Interviewer: How does a nanobody grip strands and loops where small polar side chains, glycines and exposed backbone sit among greasy ones? The target is a BppU N-terminal domain-containing protein, or possibly one domain of it.

Target: MAGLHNVEIIQGSTFTLEIQWKDASDTPISLDGMLINMQIRKSFEDNDTPLIDLSLGNGITYTGDIGGMIITIPANITRNLKQSTAKYDIEITNGDQVINLLRGNVNIIGEITR

Starting nanobody: QVQLVESGGGLVQAGGSLRLSCAASGFTDNIVMMYWYRQAPGKEREWVAAIIVADGSARYADSVKGRFTISRDNAKNTVYLQMNSLKPEDTAVYYCNVEEFSPGPGGRHYWGQGTQVTVSA

Predicted structure:
């Protein structure tokens, strides 16, 4: 059961997204022992290479709150992304179980000030 | 090449304070996070604190919140860990770690040599 959440990346700006994973009762769920992955792609099945491939320890870290993660893409990377609409999801892996936590569109937009 | 050198460890009585330093060189524009980790004898290395390079904000493990403060001096490329109200369970080798972002799979982590902190009762 993936949440739907669209985001914007502004070329040349640092992108950050902070998430807390919670159950249906609004209780945070521990990320202990779990893998976290996030990919950004032009489409779900157009090619084998994501635009951005994040994981815990590469652009994703814990916030210190139960279920908390923060995603960061540095400005020099966002500067090199082409303006477009892409798609992303965030997967949590717990042993054999893979959970799609969040998914949506990524709107990559240009700098207005030049 | 990113290089890290920790200092400031030592022996201190419970309730005391220490300030750890991590001198860093060779930084790139892709450095996104700086961390302190620790490893007690016979235990897994555990995360202690993080500082987000982009905005300087800090995050802490529950076991150290309110007692430890991570900070950064951009002019000196130095990361600090101020440790207050130290307890014997804080005894560990403390490691500085720097995360270099990769847009493809797998980032790169650089580690220091570690500095010993020993807290006596």
């Amino acid at each position: 059961m993936a949440g739907l959440h669209n985001v914007e990346i502004i070329q040349g700006s640092t992108f950050t997204l902070e998430i807390q994973w919670k159950d249906a009762s609004d209780t945070p769920i521990s990320l202990d022992g779990m893998l976290i992955n996030m990919q950004i792609r032009k489409s779900f099945e157009d090619n084998d290479t994501p635009l951005i491939d994040l994981s815990l320890g590469n652009g994703i870290t814990y916030t210190g709150d139960i279920g908390g993660m923060i995603i960061t893409i540095p400005a020099n990377i966002t500067r090199n992304l082409k303006q477009s609409t892409a798609k992303y999801d965030i997967e949590i892996t717990n042993g054999d179980q893979v959970i799609n936590l969040l998914r949506g569109n990524v709107n990559i937009i240009g700098e207005i000030t030049r | 090449q990113v290089q890290l050198v920790e200092s400031g460890g030592g022996l201190v009585q419970a309730g005391g304070s220490l300030r750890l330093s991590c001198a860093a060189s060779g930084f790139t524009d892709n450095i996104v996070m700086m961390y302190w980790y620790r490893q007690a004898p016979g235990k897994e290395r555990e995360w202690v604190a993080a500082i987000i390079v982009a905005d300087g904000s800090a995050r802490y493990a529950d076991s150290v919140k309110g007692r430890f403060t991570i900070s950064r001096d951009n002019a000196k490329n130095t990361v600090y860990l101020q440790m207050n109200s130290l307890k014997p369970e804080d005894t560990a080798v403390y490691y500085c770690n720097v995360e270099e972002f990769s847009p493809g799979p797998g980032g790169r982590h650089y580690w220091g040599q570690g500095t010993q902190v020993t807290v006596s009762a």

Designer: It has to combine nonpolar packing with well-placed hydrogen bonds. Every structure and change in binding here is computed, and none is measured. Numbering runs sequentially along each chain, without an antibody scheme.

The binder's CDR3 loop lies along target Asp53 to Gly59, CDR1 reaches target Thr61, Pro74 and Asn76, and CDR2 meets target Thr14, Glu18, Thr63 and Ile70. Each round builds on and is compared with the reference, the best design so far.

Interviewer: What happens with leucine in place of Phe101 and isoleucine in place of Pro103, in the binder's CDR3?

Designer: The pair is expected to reduce affinity greatly. In the reference, Phe101 rests against target Leu54, Gly59, Ile73, Pro74 and Ile77, while Pro103 touches target Ile77 and makes a backbone hydrogen bond with target Asp53. The variant has no reliable placement. Losing the broad ring, the proline's stiffness or both may be responsible.

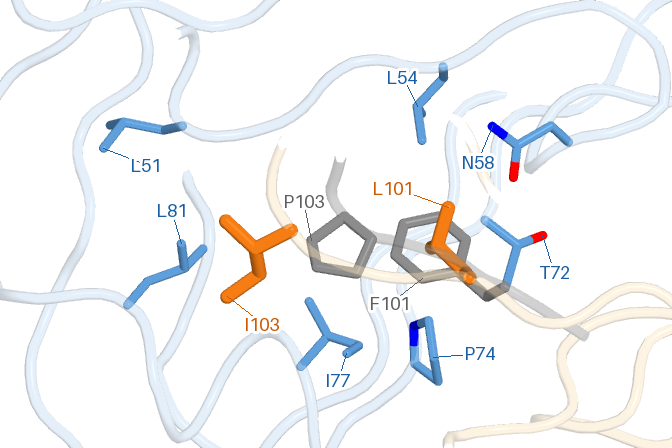
Leucine at 101 and isoleucine at 103 near target Leu54, Pro74 and Ile77, with old side chains gray, new ones orange and target residues blue. The close-ups each come from a single predicted structure, whose polar contacts are dashed; the text counts only contacts that most of the models share.

Interviewer: And glutamate in place of the binder's Gly107?

Designer: The predicted effect is strongly negative. This CDR3 glycine only grazes target Asn58, and the variant's position is uncertain. Perhaps the loop needs glycine's flexibility or lacks room for a side chain.

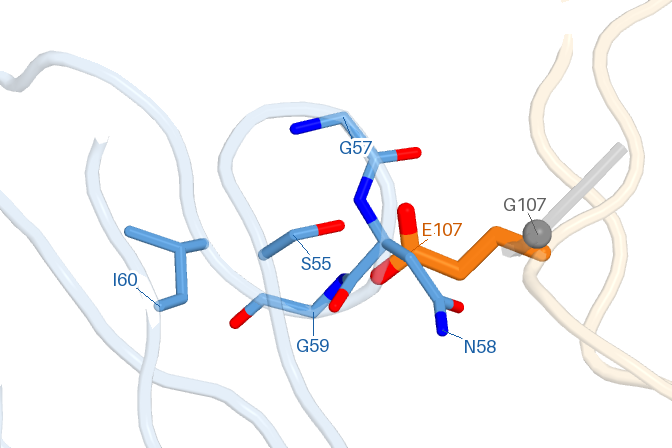
Glutamate at 107, overlaid on the reference pose, near target Gly57 and Asn58.

Interviewer: In CDR1, what about tyrosine in place of Asp29?

Designer: It is predicted to bind far worse. Aspartate lies against target Asn76, and tyrosine yields no dependable model of the complex. A bulky ring may suit this polar spot poorly.

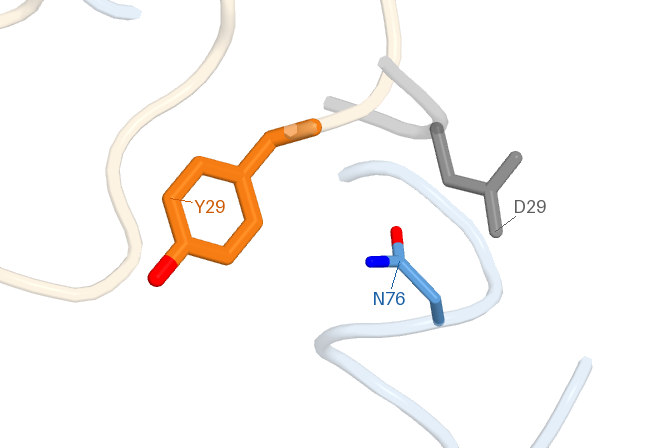
Tyrosine at 29, overlaid on the reference pose, beside target Asn76.

Interviewer: Take threonine in place of Ser102 and arginine in place of Pro105, in CDR3.

Designer: These are expected to reduce affinity sharply. Ser102 hydrogen-bonds through its backbone to target Asn58, and Pro105 leans on target Asp53. Arginine might seem a natural partner for that aspartate, but no credible arrangement emerges, and neither substitution can be singled out.

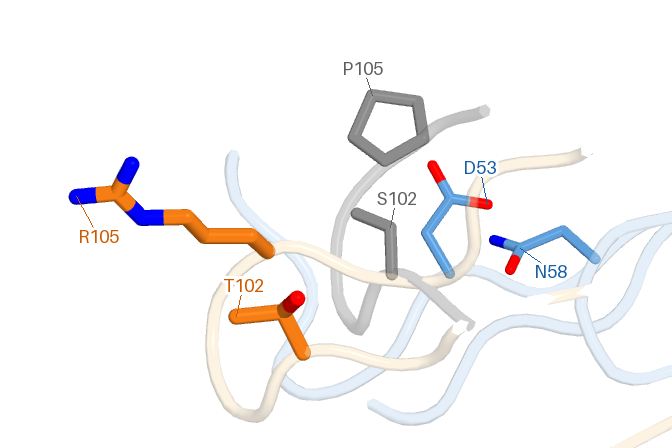
Threonine at 102 and arginine at 105, overlaid on the reference pose, near target Asp53 and Asn58.

Interviewer: What about phenylalanine in place of Met33 in CDR1, with methionine in place of Arg59 in CDR2?

Designer: The predicted effect is strongly positive, and this becomes the reference. Met33 packs only against target Thr61, whereas the ring also covers target Gly59, Ile60, Ile70 and Thr72. The binder's Met59 gives up arginine's salt bridge to target Glu18, keeps target Thr63 and adds target Ile70. Wider nonpolar coverage plausibly outweighs the lost charge pair, though the credit is shared.

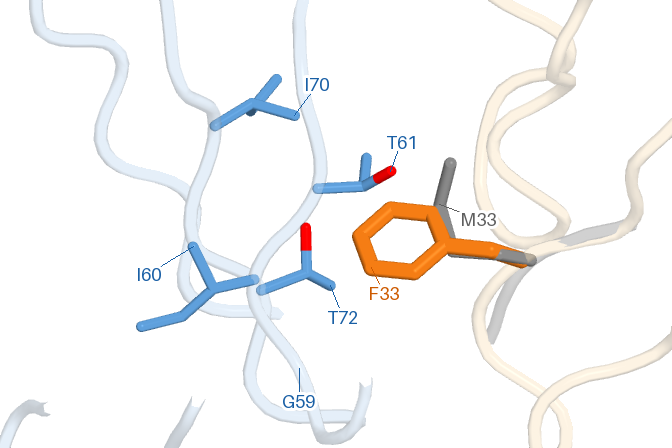
Phenylalanine at 33 with target Gly59, Ile60, Thr61, Ile70 and Thr72.

Interviewer: At those same positions, tyrosine in place of Phe33 and isoleucine in place of Met59?

Designer: Predicted affinity is about unchanged, so the reference stays. Tyrosine retains most of the ring packing and hydrogen-bonds to target Thr72 and nearby backbone. Isoleucine no longer reaches target Ile70, and the binder's framework loses contacts, including Lys65's salt bridge to target Asp65. Gains and losses may cancel.

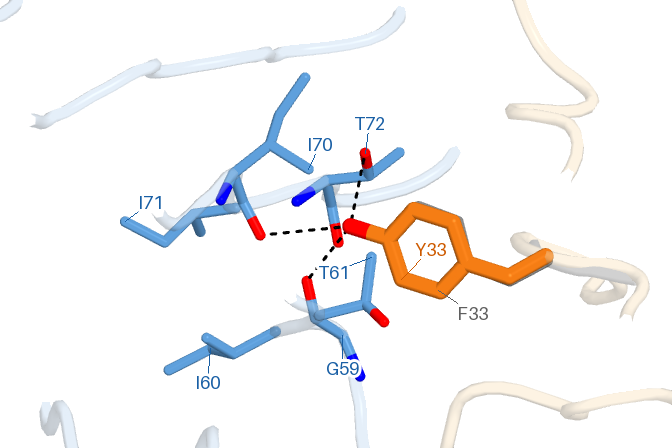
Tyrosine at 33 with target Gly59, Thr61, Ile70 and Thr72.

Interviewer: Back in CDR3, asparagine in place of Glu99 and arginine in place of Gly104?

Designer: That design is predicted to bind much worse. Glu99 lies along target Gly57 and Asn58 and hydrogen-bonds to that loop's backbone. Asparagine still bonds to the loop but loses the packing, which may matter. Arginine keeps the backbone bond to target Asn58 and adds one to the backbone of target Pro50, without rescuing the pair.

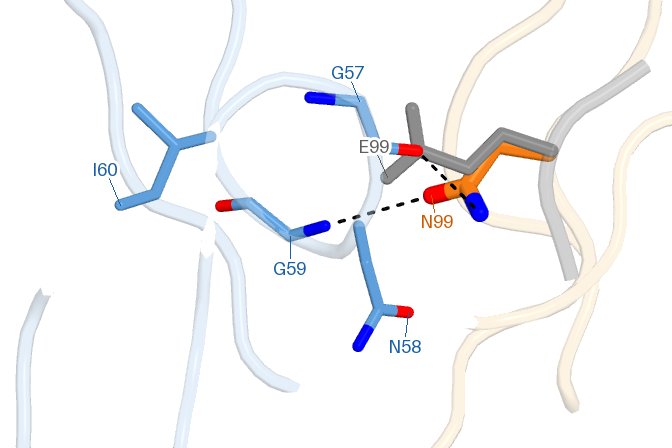
Asparagine at 99 beside target Gly57, Asn58 and Gly59.

Interviewer: Suppose the binder has arginine in place of Met59 and lysine in place of His109.

Designer: The predicted effect is negative. The salt bridge to target Glu18 returns, but binder residues 33 and 59 both lose target Ile70. Lysine in CDR3 merely brushes target Gly57, where histidine packs and hydrogen-bonds to the backbone. The charge pair apparently cannot cover these combined losses.

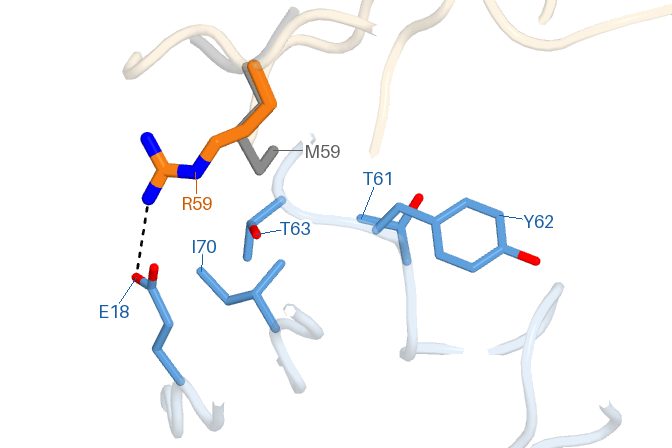
Arginine at 59 with target Glu18, Thr63 and Ile70.

Interviewer: How about arginine in place of Ser102 and glycine in place of Pro105, in CDR3?

Designer: Together they are expected to enhance affinity, and both enter the reference. Arginine preserves the backbone bond to target Asn58, glycine has little contact with target Asp53, and the binder's Gly104 loses its bond to target Asn58. These contacts do not explain the gain. Added flexibility, or positive charge near the aspartate, might contribute.

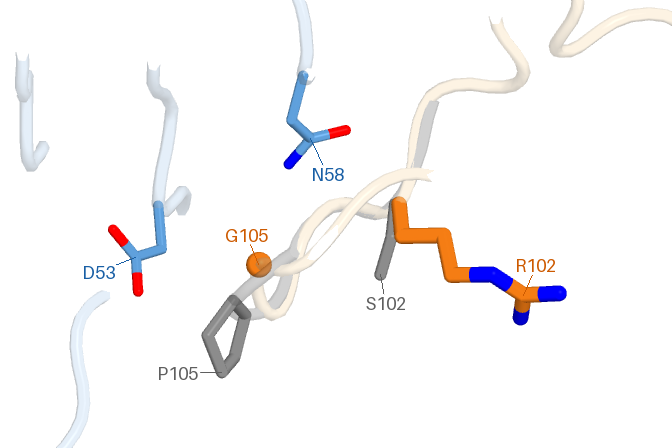
Arginine at 102 and glycine at 105 near target Asp53 and Asn58.

Interviewer: And threonine in place of the binder's Glu99, by itself?

Designer: This substitution is expected to reduce affinity greatly. Threonine touches target Gly57 but loses glutamate's backbone hydrogen bonds to target Asn58 and Gly59. The binder's Phe33 and Met59 also slip off target Ile70. Considering asparagine too, I infer that glutamate's reach, and possibly its charge, helps seat the binder.

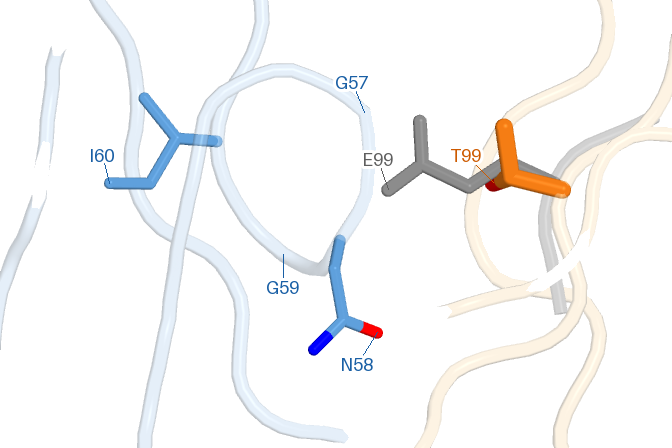
Threonine at 99 beside target Gly57, Asn58 and Gly59.

Interviewer: What of isoleucine in place of Asn30 in CDR1, and proline in place of Phe101 in CDR3?

Designer: The variant is predicted to bind far worse, with no trustworthy orientation. Isoleucine's side chain cannot reproduce Asn30's hydrogen bond to target Asn76, and proline offers much less surface to the patch around target Ile73 and Pro74. Either loss could be costly.

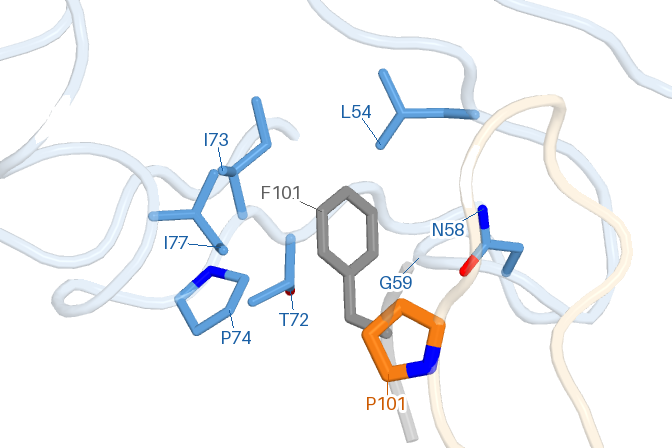
Proline at 101, overlaid on the reference pose, near target Leu54, Ile73, Pro74 and Ile77.

Interviewer: Consider a binder with isoleucine in place of Phe33 and leucine in place of Phe101.

Designer: The predicted effect is heavily negative, and the complex cannot be modelled with confidence. The two rings normally span the surface from target Thr61 and Ile70 to Leu54 and Ile77. Both replacements are greasy, so size or flatness probably matters at one or both positions.

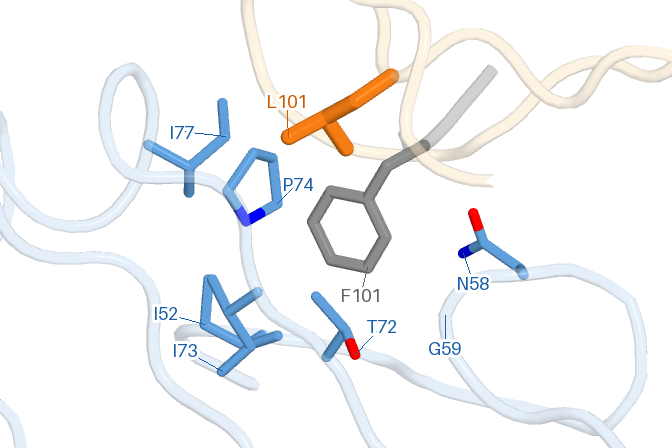
Leucine at 101, overlaid on the reference pose, near target Gly59, Ile73, Pro74 and Ile77.

Interviewer: Next, arginine in place of the binder's Asn30, with lysine in place of its Arg102?

Designer: A large reduction in affinity is expected. The reference bonds to target Asn76 and Asn58 from these positions, but the variant has no convincing placement. Lysine conserves the charge, which makes the longer side chain at 30 a plausible but unproven cause.

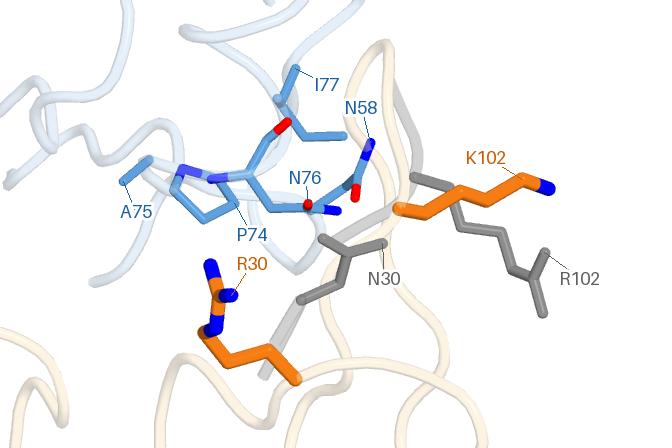
Arginine at 30 and lysine at 102, overlaid on the reference pose, near target Asn58 and Asn76.

Interviewer: And glutamine in place of Ala54 in CDR2, with asparagine in place of Gly107 in CDR3?

Designer: They are predicted to make binding much worse. Glutamine adds a hydrogen bond to target Thr14 and touches target Pro74, while asparagine engages target Asn58 more closely than glycine. However, the binder's Asp29, Phe33 and Glu99 lose packing against target Asn76, Ile60 and Gly57, respectively. The added bulk may shift the whole binder.

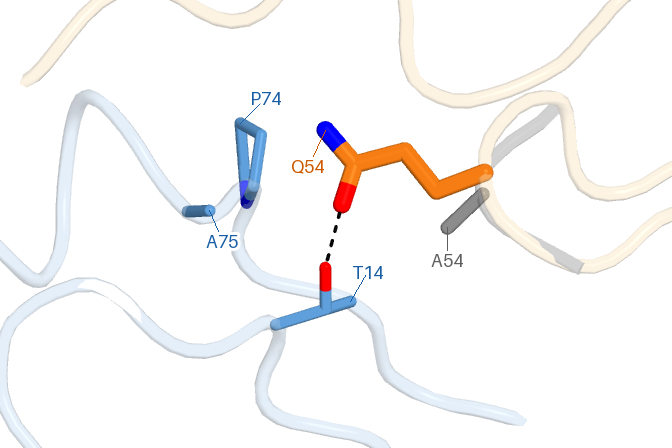
Glutamine at 54 near target Thr14 and Pro74.

Interviewer: What does the binder do with leucine in place of Asp29 and lysine in place of Glu100?

Designer: It is predicted to bind far worse, and its pose is unresolved. Leucine, like tyrosine, puts a larger, greasier group where aspartate meets target Asn76. Glu100 scarcely touches target Asn58, but reversing its charge could disturb CDR3.

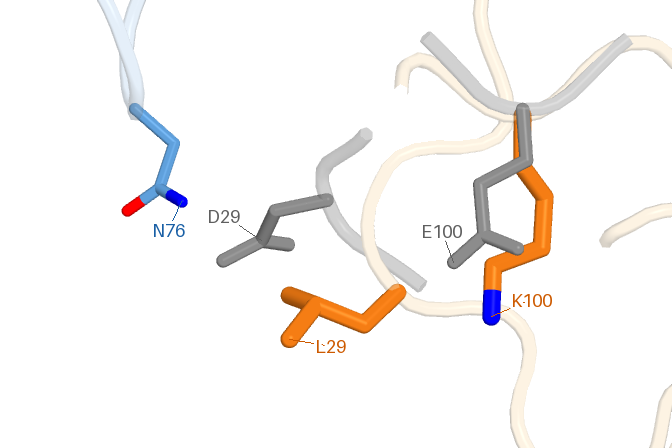
Leucine at 29 and lysine at 100, overlaid on the reference pose, with target Asn76.

Interviewer: How about glutamate in place of Tyr35 in CDR1 and lysine in place of Ala54 in CDR2?

Designer: The predicted effect is strongly negative. Glutamate keeps the hydrogen bond to target Thr61 but loses the ring's packing, while lysine touches target Thr14 as alanine does. The missing ring or the charges beside neutral threonines could be the cost.

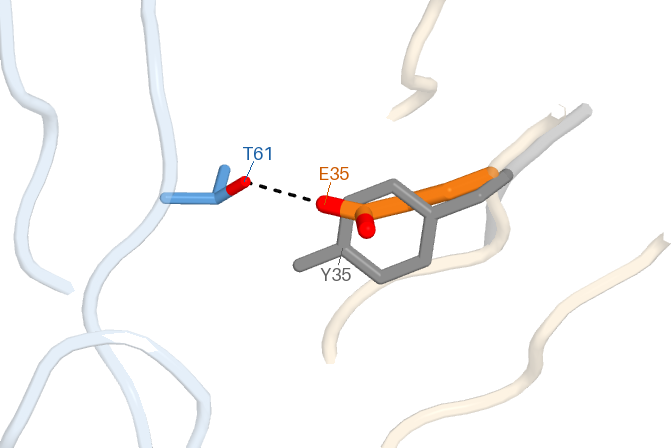
Glutamate at 35 beside target Thr61.

Interviewer: What follows from methionine in place of the binder's Phe33 and asparagine in place of its His109?

Designer: Affinity is expected to fall steeply. Methionine reaches only target Thr61, and the binder's Ile52 and Met59 also lose target Ile70. Asparagine keeps the backbone hydrogen bond to target Gly57 without histidine's packing. This fits a need for rings, without separating their contributions.

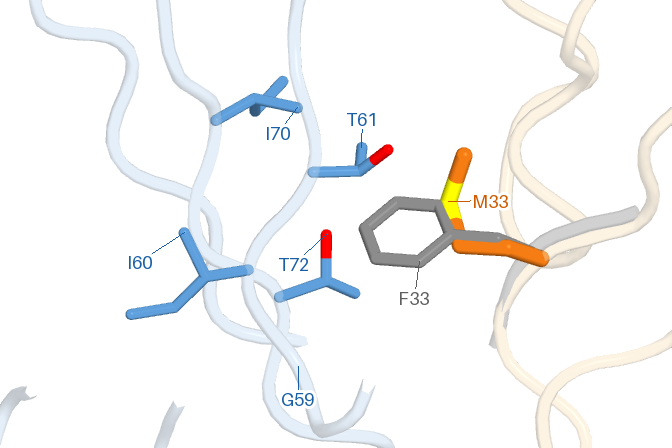
Methionine at 33 with target Gly59, Thr61, Ile70 and Thr72.

Interviewer: And glycine in place of the binder's Ala54, with proline in place of its Gly105?

Designer: This pair is predicted to bind much worse. Without alanine's methyl group, contact with target Thr14 nearly disappears. Proline, like the glycine it replaces, only skims target Asp53 and Asn58. The binder's Gly104 regains its bond to target Asn58, but its Pro103 leaves target Ile77. Lost packing at either end may be responsible.

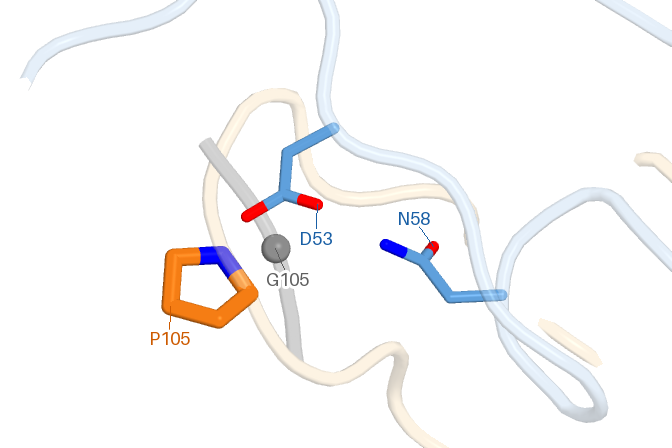
Proline at 105 near target Asp53 and Asn58.

Interviewer: In CDR2, what about leucine in place of Ile52?

Designer: It is expected to enhance affinity and becomes the reference. The side chain's contact moves from target Ile70 to Thr72, while the binder's Phe33 and Met59 still cover Ile70. Since size is unchanged, leucine's branching probably fits this strand better.

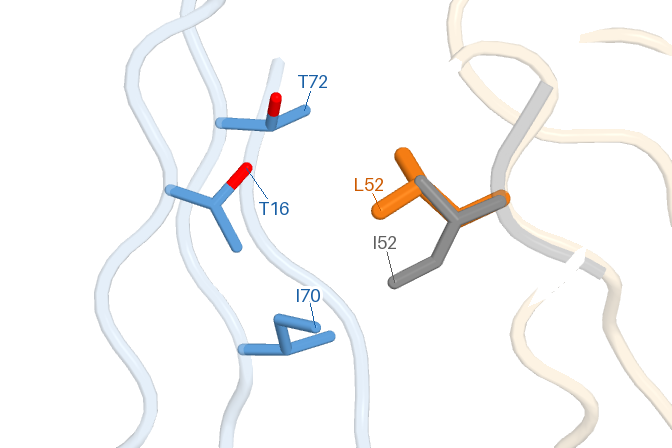
Leucine at 52 with target Thr16, Ile70 and Thr72.

Interviewer: Which design comes out best overall?

Designer: That one, with Phe33, Leu52, Met59, Arg102 and Gly105. It is predicted to bind far better than the starting nanobody, with a confidently modelled interface.

Final nanobody: QVQLVESGGGLVQAGGSLRLSCAASGFTDNIVFMYWYRQAPGKEREWVAAILVADGSAMYADSVKGRFTISRDNAKNTVYLQMNSLKPEDTAVYYCNVEEFRPGGGGRHYWGQGTQVTVSA

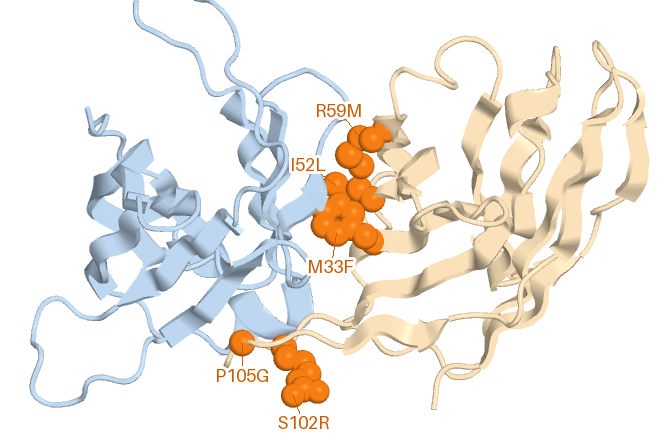
The whole final complex, target pale blue and binder pale orange, with side chains that differ from the start as orange spheres.

Interviewer: So what does this target want from a binder?

Designer: The predictions favor broad packing over the target's strands. That means an aromatic ring at binder position 33, with Leu52 and Met59 alongside, covering target Thr61, Thr63, Ile70 and Thr72. They also favor keeping the binder's Phe101 on the patch formed by target Leu54, Ile73, Pro74 and Ile77, and its Tyr35 on target Thr61.

Along the target's Asp53 to Gly59 stretch, they favor backbone hydrogen bonds involving the binder's Glu99, Arg102, Pro103 and His109, with glycines at 105 and 107. At the edges, compact binder residues fare best: Asp29 and Asn30 beside target Asn76, and Ala54 beside target Thr14.

The predictions argue against removing the rings, shortening Glu99, enlarging positions 29 or 107, or adding polar contacts at the expense of packing. Evidence is most direct for binder positions 29, 52, 99 and 107, which change singly. The other preferences are inferred from paired substitutions.